# A minibinder for a putative crossover junction endodeoxyribonuclease

The target was a putative crossover junction endodeoxyribonuclease from Prokaryotic dsDNA virus sp.

Target sequence: MSKVLRIDCPVVVLIPRKTKEPKKFRVNLNYTNNAHYLEYNKAKKLFKDMVEQILKDTGQDHIKFTKPVDVTAKLYKQSRRRSDKHNFIAANTKFLYDALTELGVLIDDNDDYVKMEVLHETEVDKDNPRVSYVFTERDEV

Starting binder: QPEHFTEKALRDFFRIAAEEMSDSQAVLQLRVFAKDYNLSDAARALLAELQREHGFSESLVRLFENQ

Folding the sequences together gives this model.
């Protein structure tokens, strides 16, 4: 039986501030390319901590891929406003791959371990914007 | 050094989260950063009210008890 990991990831990370409203860190290339280094690193850490907690909450914290994986990703947008889905998915996927590698779920995120990547057609879900992923371990290398 | 999460900060968090994400995602993000913060007494009372309003099964206040 091939191992499968399913995870829904946030598209906005709220960075708390002591006396001001939280800062919205949007996980897309337009935002991340312009973010201050310290803010970027804080958002990545919070994102990784969220991934870890999601895996625990969904009973997937024991999954460790020892073979290459195929990945599908689907963006659920908050509105029908035109947007470059690649900017959202590329940034989100990089945060997720870094998190899963650091958590030991993936051996590495290079071409040897992440093989096929498929982007589904986008959908609108106003109340629950997210990127939904499925990681499927290959039976053979 | 520990920081205290004020009532205003908590109100602002949930106000912004309601515009950007689902309630379950908002609670997830709160759980994650609760590790770095303590609650003021006013914020603790507010969090208990928000627990009831949103119908969350898990006590939100308990998220901060394991700091």
């Amino acid at each position: 039986m091939s191992k499968v990991l399913r995870i829904d990831c946030p598209v906005v990370v709220l960075i708390p501030r002591k006396t001001k409203e939280p800062k919205k860190f949007r996980v897309n290339l337009n935002y991340t390319n312009n973010a201050h280094y310290l803010e970027y690193n804080k958002a990545k850490k919070l994102f990784k901590d969220m991934v870890e907690q999601i895996l625990k909450d969904t009973g997937q914290d024991h999954i460790k891929f020892t073979k290459p994986v195929d990945v599908t990703a689907k963006l659920y947008k908050q509105s029908r406003r035109r947007s470059d889905k690649h900017n959202f998915i590329a940034a989100n996927t990089k945060f997720l791959y870094d998190a899963l590698t650091e958590l030991g779920v993936l051996i590495d995120d290079n071409d040897d371990y992440v093989k096929m990547e498929v982007l589904h057609e986008t959908e609108v879900d106003k109340d629950n914007p997210r990127v939904s992923y499925v990681f499927t371990e290959r039976d053979e290398v | 050094q520990p920081e205290h999460f004020t009532e205003k900060a908590l109100r602002d968090f949930f106000r912004i989260a309601a515009e950007e994400m689902s309630d379950s995602q908002a609670v997830l993000q709160l759980r994650v950063f609760a590790k770095d913060y303590n609650l003021s007494d006013a914020a603790r009372a507010l969090l208990a009210e928000l627990q009831r309003e949103h119908g969350f099964s898990e006590s939100l206040v308990r998220l901060f008890e394991n700091q």

All structures and outcomes here were computed rather than measured, so every effect on binding should be read as a prediction.

## Both helices and the target strand around L14

Trial 1 combined F13->R in binder helix 1 with Q29->E in helix 2, and was predicted to bind far worse than its parent, the starting design. F13 had rested against target L14 and P22, whereas arginine kept only P22. Q29 had hydrogen-bonded to the backbone of target V12 and L14. Glutamate, which lacks the amide's hydrogen-bond donor, touched target L14 and M50 without those bonds, and the binder shifted. Charge probably suited this nonpolar patch poorly, though either change could have been responsible.

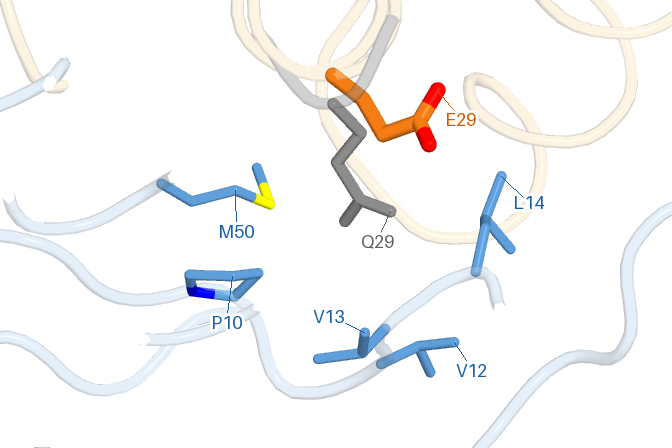
Q29->E beside target V12, L14 and M50, with the old side chain in gray, the new one in orange and target residues in blue. Here and below, any dashes link polar atoms that lie close in one sampled model; the text goes by what most predictions agree on, which may be fewer bonds.

Trial 2, A9->L in helix 1, left predicted binding about the same. Alanine had made no lasting contact, while leucine reached target P22, and binder F33 picked up target L14. The added nonpolar contact brought no clear benefit, and the change was not kept.

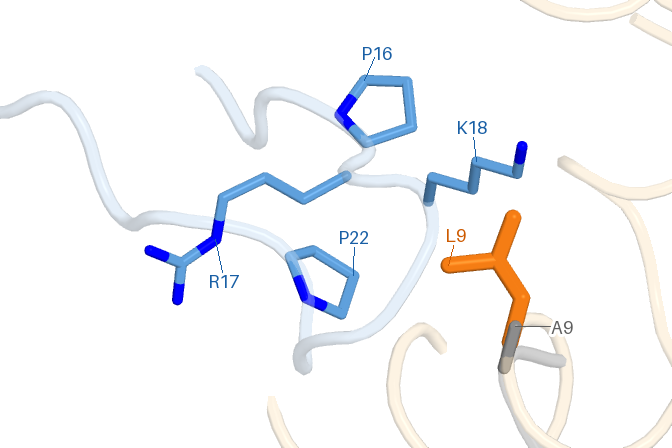
A9->L with target P16, R17, K18 and P22.

With D12->S and A17->Y, both in helix 1, trial 3 was predicted to bind far worse. Serine lay against target E21, as aspartate had. A17 had only grazed target L14, and tyrosine found no stable partner. The ring may have been too large for the site, but the contacts did not explain so large a drop.

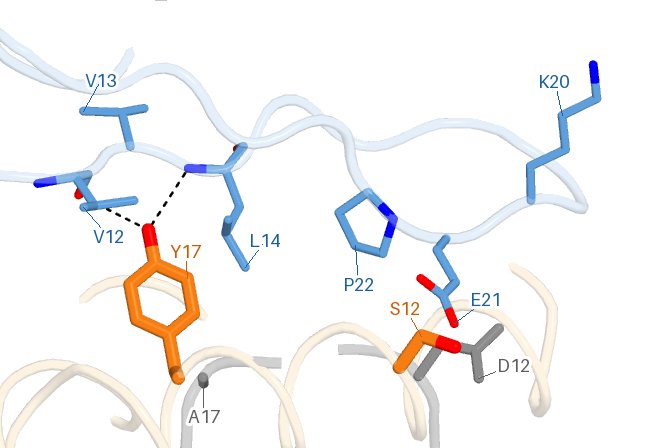
D12->S and A17->Y near target V12 to L14 and K20 to P22.

Trial 4 paired K8->Y in helix 1 with D36->T in helix 2, and was predicted to bind about as well as the parent. Neither position engaged the target consistently, before or after. Elsewhere, binder F5 met target P16, and binder K35 hydrogen-bonded to target Q53 while approaching the similarly charged target K56. Neither change was retained.

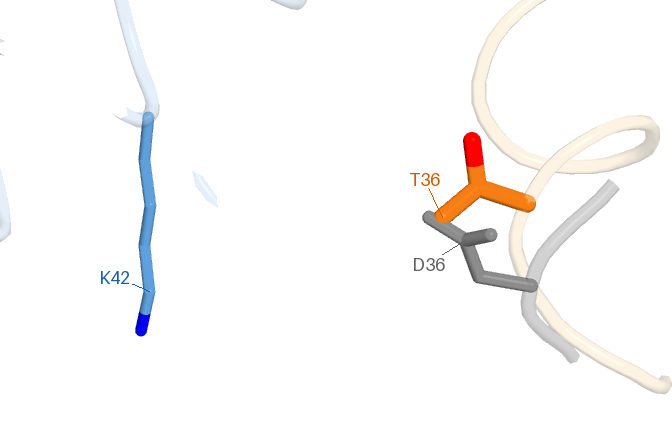
D36->T with target K42.

Far worse binding was predicted for trial 5, which made Q29->R and F33->W in helix 2. In the parent, Q29 had bonded to the target strand's backbone and F33 had leaned on target P16. The variant could not be placed reliably, so its contacts were unknown. Both replacements were larger, which made crowding a possible cause.

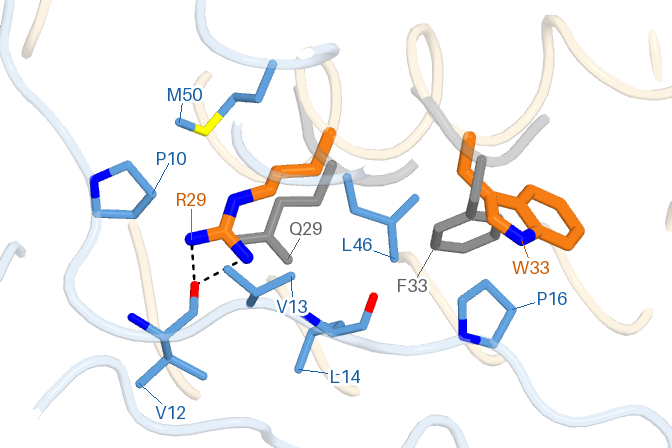
Q29->R and F33->W with target V12, L14, P16 and M50.

Trial 6 introduced T6->V in the binder's N-terminal loop and A17->L in helix 1, and was also predicted to bind far worse. Position 6 stayed free of persistent contacts. L17 pressed against target L14, but binder M21 lost that same residue and binder Q25 left target P10. Together with trial 3, this suggested that bulk at position 17 disturbed the fit, although neither trial tested it alone.

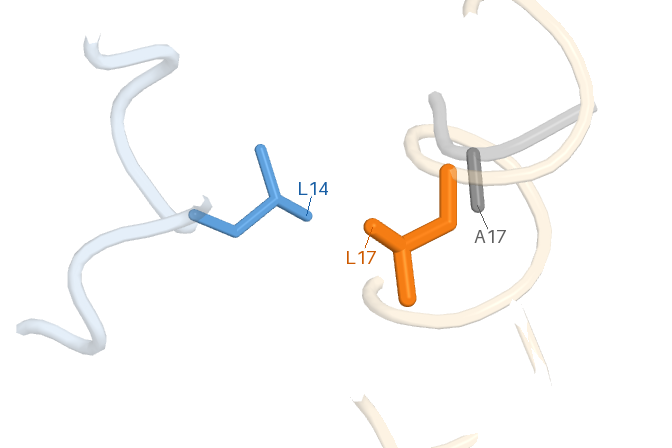
A17->L beside target L14.

In trial 7, I16->W and E20->D in helix 1 gave a design predicted to bind worse. I16 had nestled among target L14, E21, P22 and K24. Tryptophan kept E21 and P22 and made a backbone hydrogen bond to K24, but gave up L14. The shorter D20 preserved the salt bridges to target K24 and R26, while binder R15 lost its bridge to target E21. A poorly fitting ring was a plausible but untested explanation.

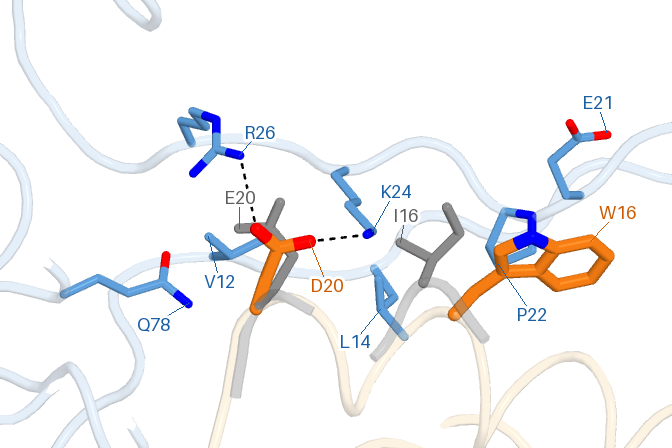
I16->W and E20->D among target L14, E21, P22, K24 and R26.

## Helix 2 and the loop beyond it

Trial 8 made V32->N in helix 2, with little effect on predicted binding. Valine had sat against D49 and M50 of the target helix, and asparagine touched target L46 instead. The site seemed to tolerate a small polar residue, but the starting design remained the parent.

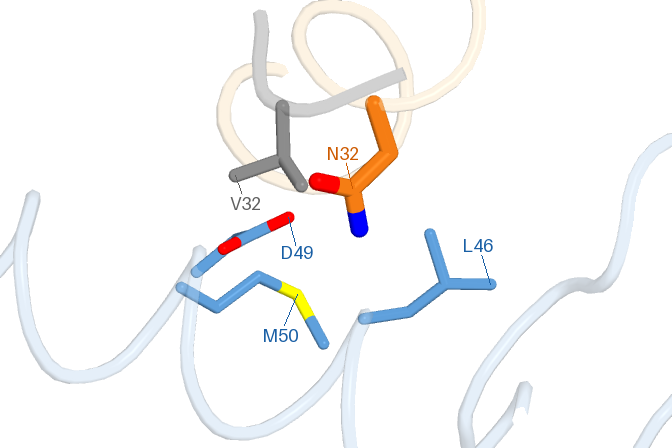
V32->N with target L46, D49 and M50.

Trial 9 placed S40->D in the loop after helix 2, and was predicted to bind better. Neither serine nor aspartate held a contact with the target. Elsewhere, binder F5 settled against target P16, R17 and K18, while binder D12 left target E21 and binder E19 lost a backbone hydrogen bond to target Q78. The benefit was presumably indirect, perhaps through the way the binder was seated. S40->D was carried forward into the new parent.

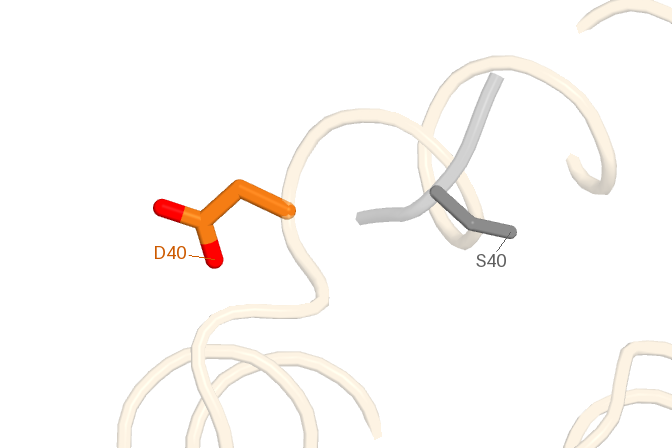
S40->D, with the old binder laid onto the new pose and no target residue close enough to draw.

Predicted binding hardly moved in trial 10, L28->M in helix 2. Leucine had covered M50, Q53 and I54 on the target helix, and methionine retained Q53 and I54. Binder Y37 also lost a hydrogen bond to target K42. A similarly sized nonpolar chain appeared adequate, and L28 stayed.

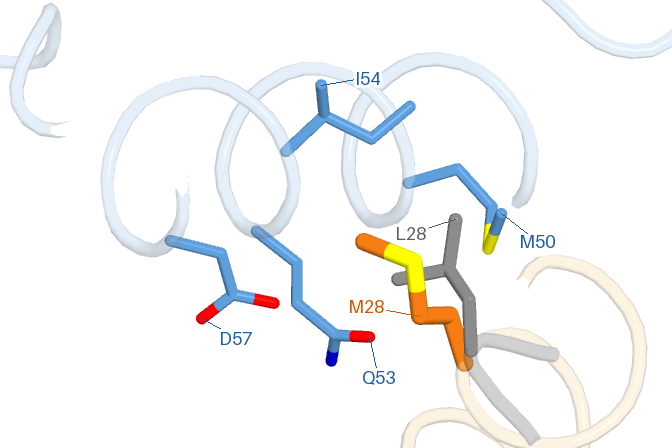
L28->M facing target M50, Q53, I54 and D57.

## The target strand and its adjoining loop

Trial 11, I16->V in helix 1, was predicted to bind much like the parent and was not adopted. Although smaller, valine still reached target L14, E21, P22 and K24. Set beside the tryptophan of trial 7, this suggested that a compact, branched side chain suited the site.

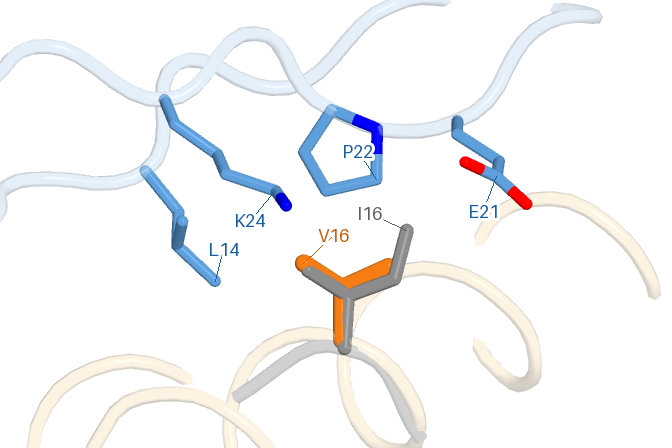
I16->V among target L14, E21, P22 and K24.

Trial 12 joined Q1->G at the binder's N terminus with Q29->H in helix 2, and was predicted to bind worse. Glycine brushed target K18, where Q1 had lacked a regular partner. Histidine lay against target V13, L14 and M50, keeping glutamine's hydrogen bond to the L14 backbone but not the one to V12. Binder Q25 gained hydrogen bonds to target N128 and P129. However, binder E20 lost its salt bridge to target R26, and binder S22 lost its backbone pairing with target D127. These losses may have outweighed the gains, and the parent stood.

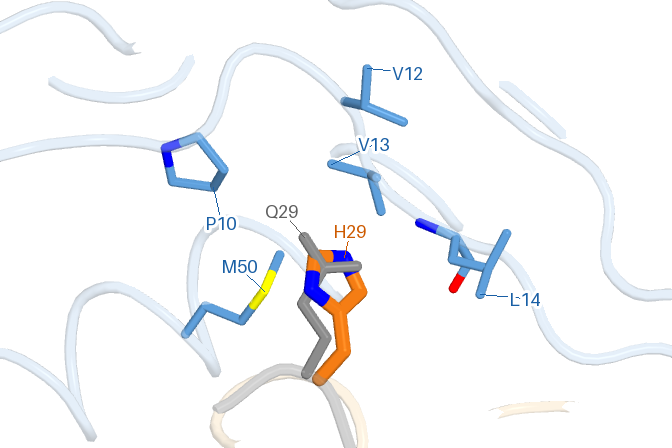
Q29->H with target P10, V12, V13, L14 and M50.

Trial 13 joined E7->D in helix 1 with Q29->H, and was predicted to bind far better. Here histidine touched target P10 as well as V13, L14 and M50, and the backbone bond it retained was to V12. Position 7 stayed off the target, but neighbouring binder T6 formed hydrogen bonds with the backbone of target K18 and rested against target T19.

The shorter aspartate may have helped the start of helix 1 meet the target loop. Because histidine had also appeared in a worse design and E7->D was never tried alone, neither change could take sole credit. Both joined S40->D in the parent.

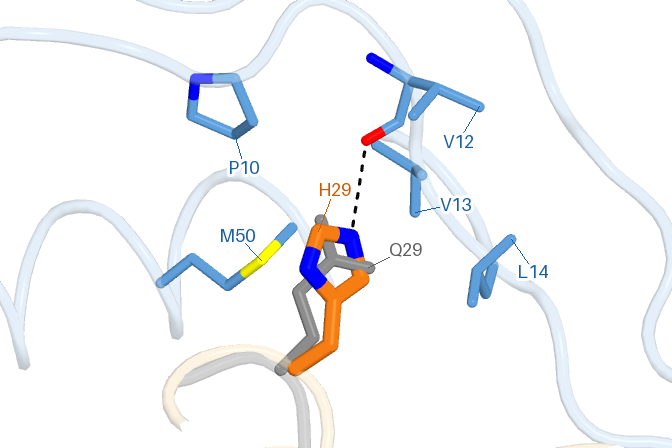
Q29->H alongside target P10, V12 to L14, and M50.

## The target helix and the interface edges

For trial 14, A17->R in helix 1 and Y37->E in helix 2, the prediction was far worse binding. A17's light touch on target L14 and Y37's contact with target P16 gave way to charged residues with no stable partners. Binder E3 also lost target K18, and binder F5 lost target P16 and R17. Bulk at position 17, removal of a ring from the proline, or both may have loosened the hold on this loop.

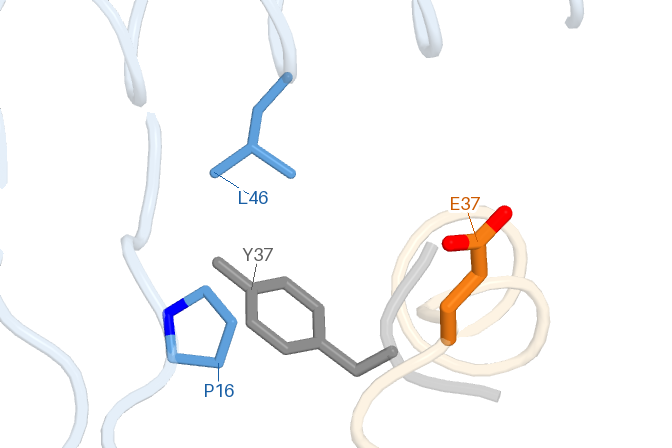
Y37->E with target P16 and L46.

Trial 15 made D36->S in helix 2 and was predicted to bind no differently overall. In this parent, D36 had touched target L46 and formed a salt bridge with target K45, but had also sat against the negative target D49. Serine replaced these contacts with a hydrogen bond to D49. Losing an attraction and a repulsion together may have balanced out, and D36 was kept.

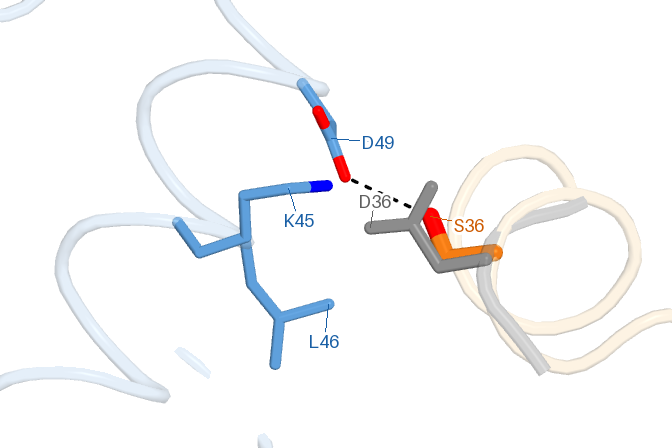
D36->S beside target K45, L46 and D49.

Trial 16 combined K8->D in helix 1 with R31->F in helix 2, and was predicted to bind far worse. K8 had only skimmed target T19, whereas R31 had lain along target Q53 and formed a salt bridge with target D57. No dependable binding arrangement emerged for the variant. Phenylalanine could not have supplied that bridge, but the charge reversal at position 8 might also have contributed.

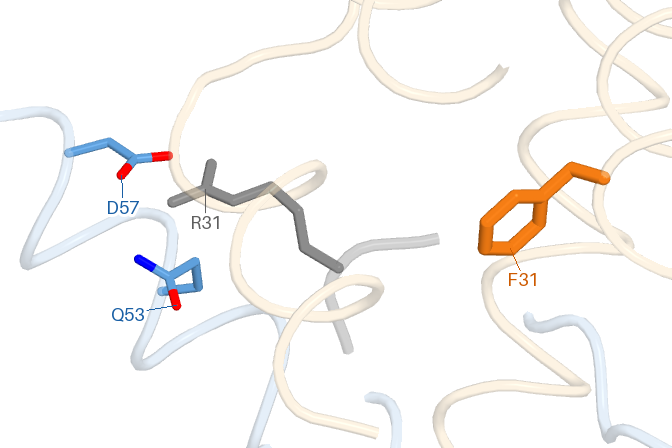
R31->F near target Q53 and D57, with the variant laid onto the parent's pose.

## The whole interface

The best design came from trial 13 and carried E7->D, Q29->H and S40->D. It was predicted to bind far better than the start, with a confidently modelled interface.

Final binder: QPEHFTDKALRDFFRIAAEEMSDSQAVLHLRVFAKDYNLDDAARALLAELQREHGFSESLVRLFENQ

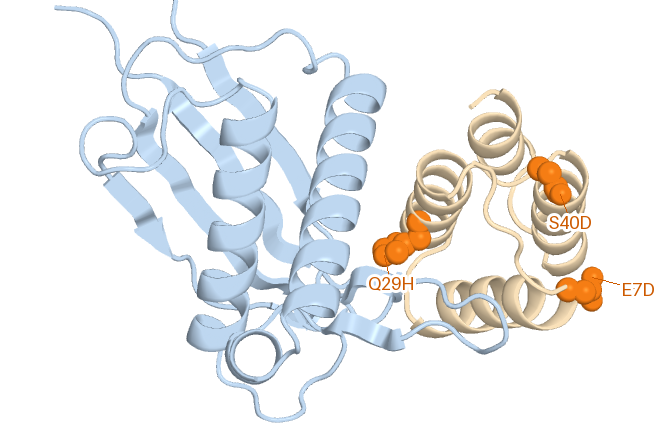
The final complex, with the target in pale blue, the binder in pale orange and the side chains changed from the start as orange spheres.

The predictions favored a nonpolar centre. Binder F13, M21 and a compact branched residue at 16, either isoleucine or valine, gathered around target L14, while the rings of binder F5, F33 and Y37 covered target P16. Position 29 did best with glutamine or histidine able to hydrogen-bond to the target strand, histidine being favored only alongside D7. Against the target helix, leucine or methionine served at binder position 28, and positions 32 and 36 tolerated small polar side chains.

Around that centre, the favored design paired binder R15, E20 and R31 with the oppositely charged target E21, K24 and D57, respectively. It also bonded binder T6 to the backbone of target K18 and carried aspartates at 7 and 40, outside the contact surface. The predictions argued against enlarging A17, putting charge at 13, 29 or 37, placing tryptophan at 16 or 33, and giving up the salt bridge of R31, although each of those cautions came from paired changes.